Side-chain substitutions in a minibinder against TsaE

The target was TsaE from Chromatiales, a bacterial protein involved in making the tRNA modification threonylcarbamoyladenosine.

Target sequence: MNRLDFFCASEEEQMALGACMAKAFARKPLLLFLDGDLGAGKTTLVRGYLRGLGYQGSVRSPTYTLVEPYPLEGLTVYHLDLYRLSDPEELEFLGGREIFSGAHQVLVEWPDRGQGWLPEPDLHLLLTYQDSGRHLQVTCKQGDCSRLSIHCEAFLSEAGL

The starting design was a minibinder of 85 residues: GIRPLADRAHDVAVDLQGQLMTATAEEIEEVLALKEQAQAAFEAEIDPRAPDAAQAREVLRTFFSQKVEGDAEFRLRELEREAQQ

The site lay largely on the target's loops. It took in Leu38 and Gly39, the stretch from Ser58 to Thr65, Asp81 and Tyr83, and a patch around Tyr129 and Arg134. The binder met this surface with its first and third helices. All structures and binding effects described here were computed, and only experiments could confirm them. Each variant was built on the running best and compared with it.

The first variant was T62K+F63Y, in helix 3, where Thr62 rested against the target's Gly39 and Phe63 grazed its Leu38. Computed binding went down sharply, and the binder could not be placed reliably. A long lysine may have been hard to fit against the glycine loop, although the tyrosine could also have contributed.

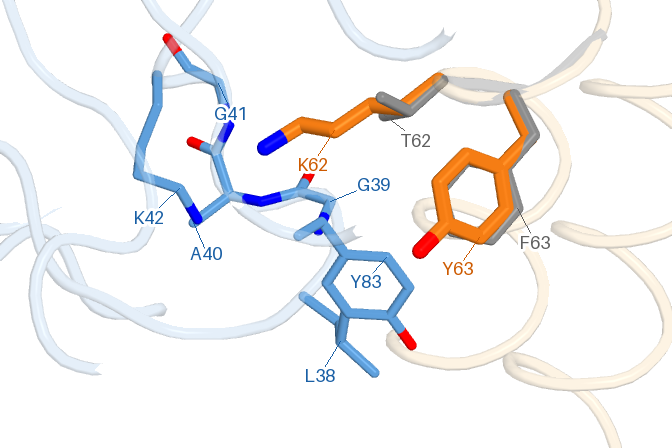
T62K+F63Y is overlaid on the earlier pose near target Leu38 and Gly39, with old side chains gray, new ones orange and target residues blue. Each close-up shows one of several predicted models, with close polar atoms joined by dashes; a bond that most other predictions lack is treated as absent in the text.

Q55Y+D71Y replaced a glutamine lying against the target's Tyr129 and an aspartate that touched its Arg60 and hydrogen-bonded to its Ser61 backbone. Computed binding went down. No dependable arrangement of the complex emerged, so crowding by either new ring remained a guess.

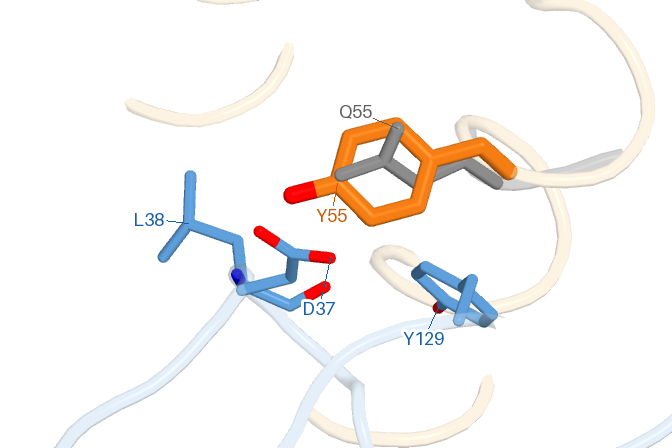
Q55Y is superimposed on the earlier pose beside target Asp37, Leu38 and Tyr129.

Next came V59R+Q66H. The binder's Val59 had contacted target Leu38, and its Gln66 had hydrogen-bonded to target Glu11. The pair lowered computed binding and left the binder's position uncertain. Putting a charge beside leucine and replacing a hydrogen-bonding amide were both plausible costs.

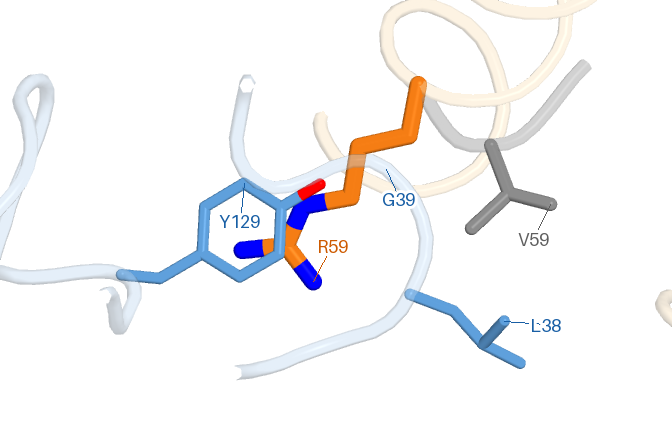
V59R is laid onto the earlier pose near target Leu38, Gly39 and Tyr129.

K67E+R77E reversed two charges on helix 3. Lys67 had touched the target's Ser61, hydrogen-bonded to its Thr63 and formed a salt bridge with its Asp81, while Arg77 had hydrogen-bonded to target Ser58. Computed binding stayed about level. Glu67 only brushed the target, but Glu77 bonded to both the side chain and backbone of Ser58, and binder Glu78 paired with target Arg60. Losses and gains may have cancelled.

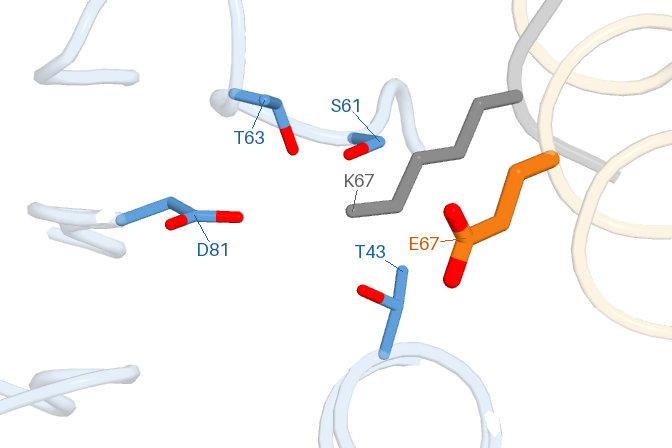
K67E is shown with target Thr43, Ser61, Thr63 and Asp81.

R77E was then made alone, again replacing the arginine bonded to target Ser58. Computed binding went up, and this became the running best. Glu77 lay against Ser58 and added the backbone hydrogen bond, plausibly because a carboxylate can accept a bond from a backbone amide. Binder His10 also gained a hydrogen bond to target Tyr83, and binder Phe63 reached target Gly39. By comparison, K67E appeared to have offset this benefit in the preceding variant.

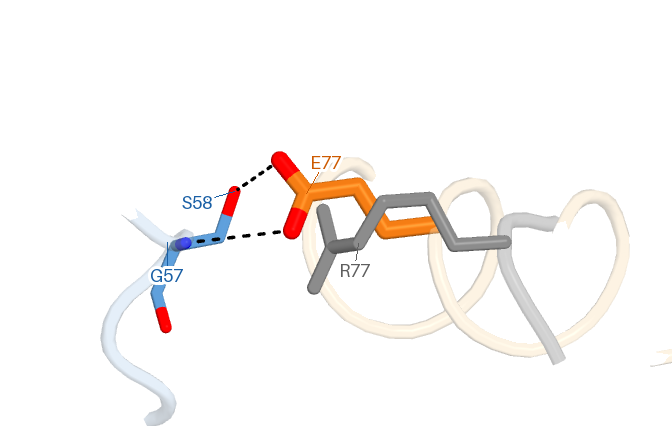
R77E appears beside target Gly57 and Ser58.

With R77E carried forward, M21L+D71P changed a helix 1 methionine touching target Arg60, Tyr64 and Thr65, along with the aspartate facing target Arg60 and Ser61. There was a large drop in computed binding, and no trustworthy placement. Proline probably disturbed helix 3, since it cannot donate a backbone hydrogen bond, but its effect was not separated from the leucine's.

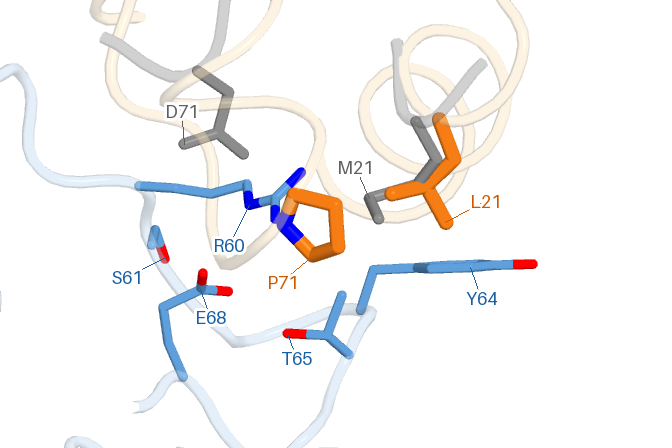
M21L+D71P is overlaid on the earlier pose near target Arg60, Ser61, Tyr64 and Thr65.

R61P removed a helix 3 arginine that formed a salt bridge with target Glu11. Computed binding hardly moved. Pro61 made no lasting contact with the target, and binder Thr62 lost a hydrogen bond to the target's Gly39 backbone. The salt bridge seemed dispensable, though the contacts did not explain why proline was tolerated.

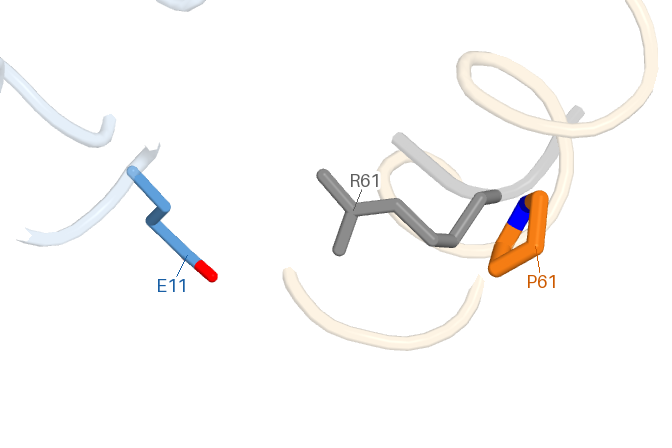
R61P is shown with target Glu11.

E58D+D71S shortened the glutamate paired with target Arg134 and replaced the aspartate at target Arg60 and Ser61. Computed binding rose, and both substitutions joined the running best. Asp58 kept the salt bridge, while Ser71 stayed against Arg60 without the bond to Ser61. On helix 1, Gln17 gained hydrogen bonds to the backbones of target Ser61 and Tyr64, although His10 lost its bond to target Tyr83. The smaller serine may have let Gln17 approach, but neither substitution could be credited alone.

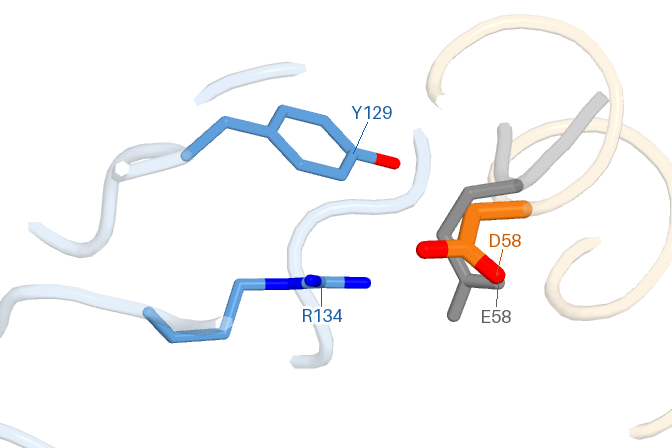
E58D appears near target Tyr129 and Arg134.

S71T added a methyl group to the serine resting on target Arg60. This left computed binding essentially unchanged, and serine was retained. Thr71 still touched Arg60, although binder Met21 no longer did, suggesting room for a slightly larger residue.

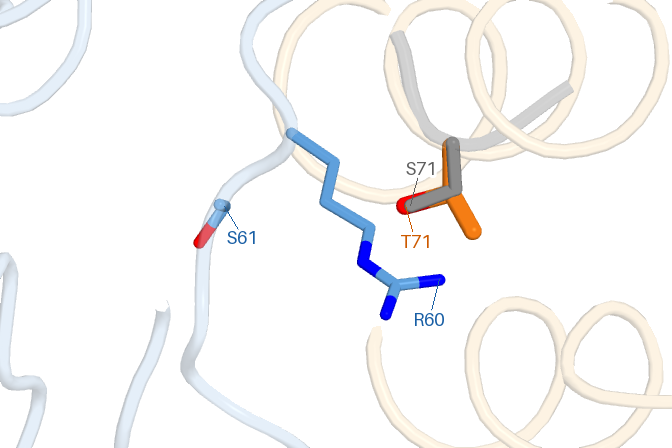
S71T is shown beside target Arg60 and Ser61.

S71Q put a longer polar side chain at the same contact with target Arg60. Computed binding fell. Gln71 only skimmed target Arg60 and Ser61, binder Met21 shifted from Arg60 to target Thr65, and binder Phe74 lost target Glu68. A short side chain apparently fitted this loop better.

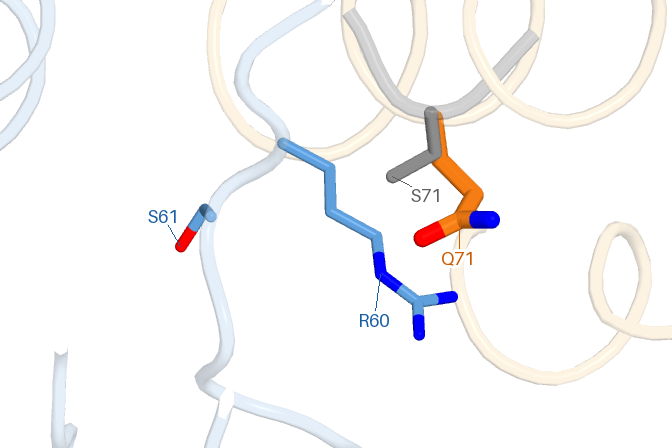
S71Q is shown beside target Arg60 and Ser61.

In helix 1, Q17H replaced the glutamine that lay against target Tyr64 and hydrogen-bonded to the target backbone there and at Ser61. The substitution brought computed binding down. His17 touched target Thr63 and Tyr64 without those bonds, and binder Lys67 lost some packing. The ring probably could not match the reach and geometry of a flexible amide.

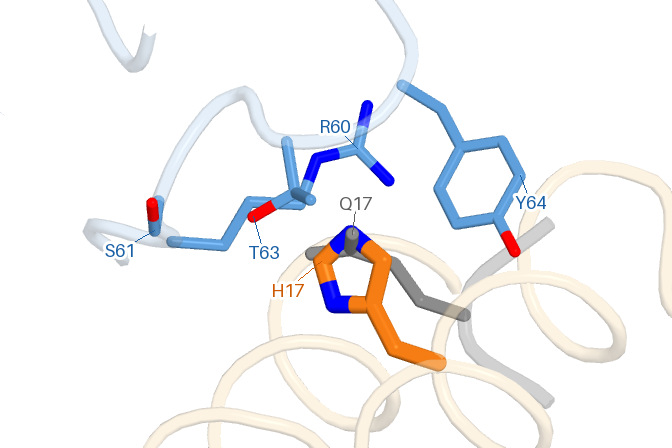
Q17H appears among target Arg60, Ser61, Thr63 and Tyr64.

H10W enlarged the helix 1 histidine that sat against target Leu38 and Tyr83. Computed binding went down. Trp10 kept both neighbors and also reached target Trp110, so the contacts alone did not account for the result. Touching more of the target was no guarantee of a better fit.

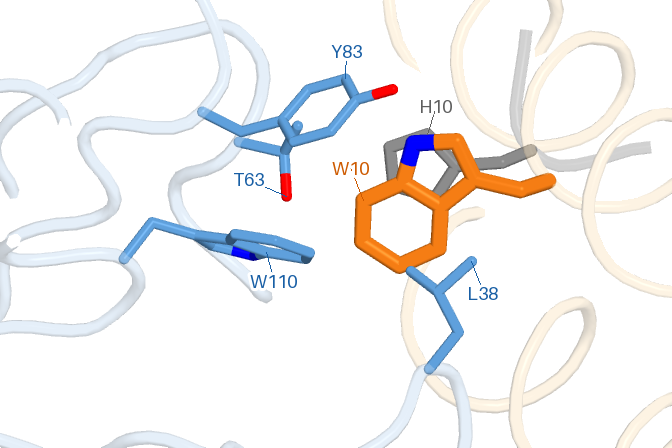
H10W is shown with target Leu38, Tyr83 and Trp110.

H10F+M21Y changed the same histidine, together with the methionine lying on target Arg60 and Tyr64. A decline in computed binding followed. Phe10 kept the histidine's neighbors and added target Thr63, while Tyr21 traded Tyr64 for target Thr65. Binder Gln17 also stopped packing against Tyr64, so a looser fit around that tyrosine may have mattered, though each substitution's share was unknown.

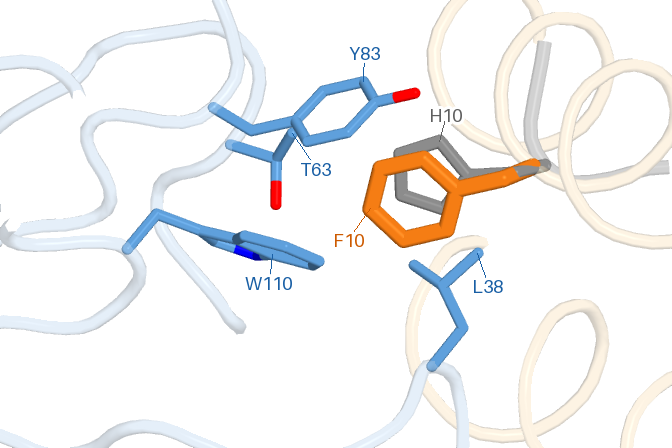
H10F appears near target Leu38, Thr63 and Tyr83.

F63I exchanged the helix 3 phenylalanine touching target Leu38 and Gly39 for a smaller, branched side chain. Computed binding went up by a large margin, making this the running best. Ile63 kept the same neighbors, but near the binder's amino terminus Ile2 and Arg3 now met target Tyr129, and Arg3 formed a salt bridge with target Asp37. Removing the ring may have let helix 1 settle closer, outweighing the loss of binder Gln17's bond to the target's Tyr64 backbone.

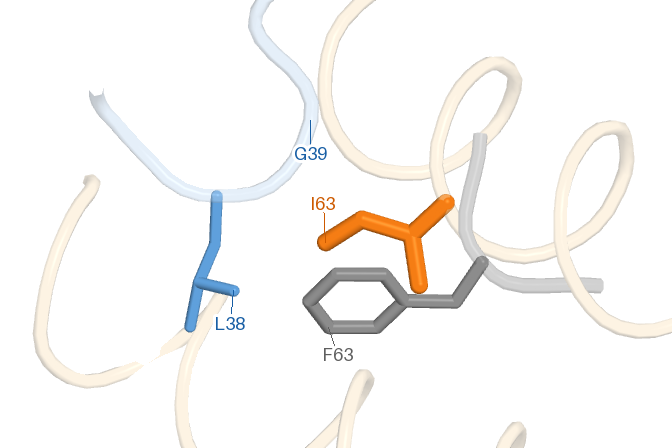
F63I is shown against target Leu38 and Gly39.

K67R altered the lysine that hydrogen-bonded to target Ser61 and Thr63 and paired with target Asp81. Computed binding held roughly steady, and lysine stayed. Arg67 preserved the Thr63 bond and the salt bridge, which suggested that either positive side chain could serve.

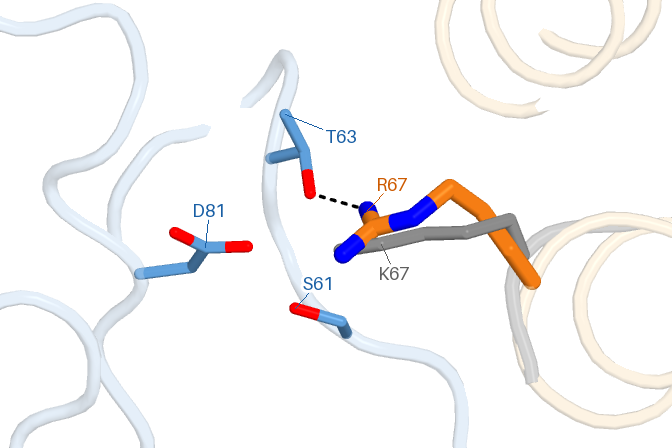
K67R appears with target Ser61, Thr63 and Asp81.

A6W+E73S involved two residues in only faint contact, Ala6 of helix 1 with target Leu38 and Tyr129, and Glu73 of helix 3 with target Ser58. Computed binding dropped steeply. Neither replacement engaged the target more closely, and binder Ile2 and Arg3 came away from Tyr129. Tryptophan may have propped helix 1 off the surface, although a cost from the serine could not be excluded.

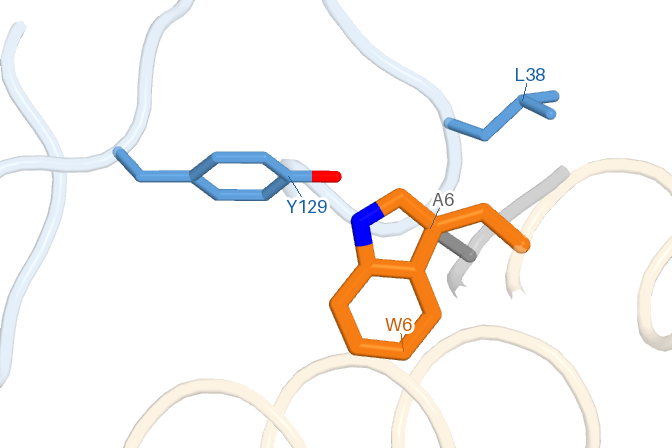
A6W is shown near target Leu38 and Tyr129.

F74L replaced a helix 3 ring spread across target Ser58, Val59, Arg60 and Glu68, at a position whose backbone also hydrogen-bonded to Ser58. With leucine, computed binding went down. Of those partners only Arg60 remained, probably because leucine lacked the broad, flat face needed to span the patch.

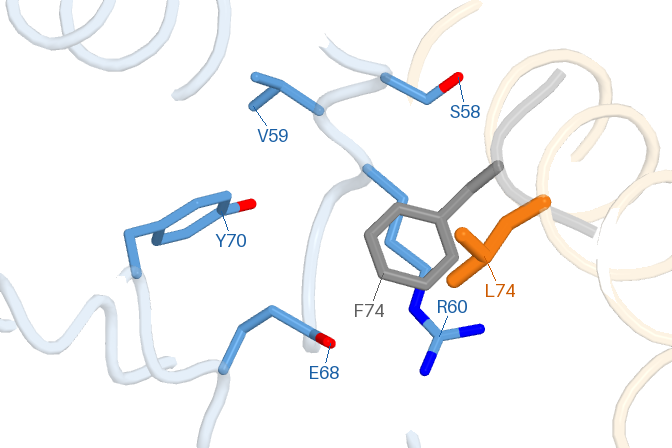
F74L appears among target Ser58, Val59, Arg60 and Glu68.

A6L changed just the alanine that lightly touched target Leu38 and Tyr129. Computed binding decreased. Leu6 scarcely met Leu38, and binder Ile2 and Arg3 again lost Tyr129. The same loss with both leucine and tryptophan suggested that position 6 needed to be small for its neighbors to reach the target.

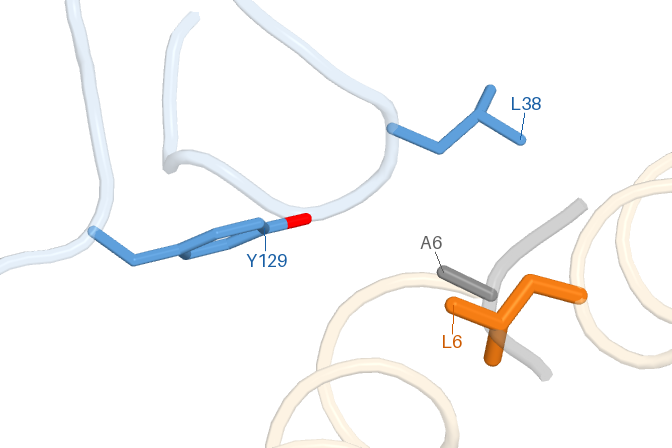
A6L is shown near target Leu38 and Tyr129.

The best design overall carried E58D+F63I+D71S+R77E. Its computed binding was far above that of the start, and its interface was predicted with confidence.

Final sequence: GIRPLADRAHDVAVDLQGQLMTATAEEIEEVLALKEQAQAAFEAEIDPRAPDAAQARDVLRTIFSQKVEGSAEFRLEELEREAQQ

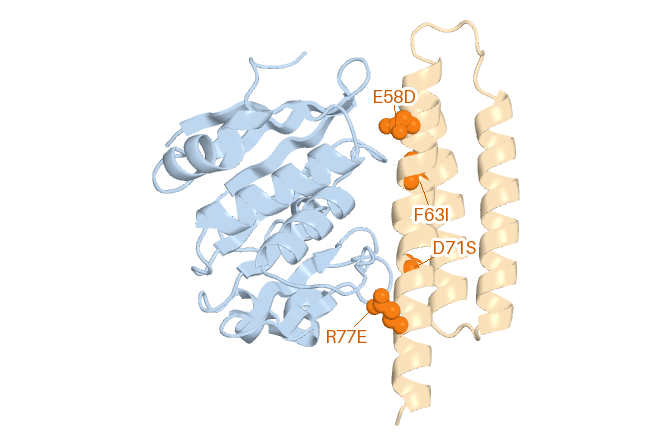
The whole final complex shows the target in pale blue and the binder in pale orange, with side chains that differ from the start as orange spheres.

On the binder's third helix, the predictions favored a compact hydrophobic isoleucine at 63 against target Leu38 and Gly39, a positive charge at 67 facing target Asp81, and a small serine or threonine at 71 beside target Arg60. Farther along, they favored a phenylalanine at 74 across the target's Ser58 to Arg60 stretch and a glutamate at 77 to hydrogen-bond with Ser58. Either acidic residue at binder position 58 paired with target Arg134, whereas the salt bridge from position 61 appeared optional.

On the first helix, they favored alanine at 6, leaving Ile2 and Arg3 within reach of target Tyr129, histidine at 10 against target Leu38 and Tyr83, and glutamine at 17 to bond with the exposed backbone of the target's loop. They argued against extra bulk at binder positions 6, 10 and 71, a ring in place of the amide at 17, a negative charge at 67 and loss of the ring at 74. In these models, a side chain suited TsaE when it matched the local chemistry and still left the rest of both helices free to meet the surface.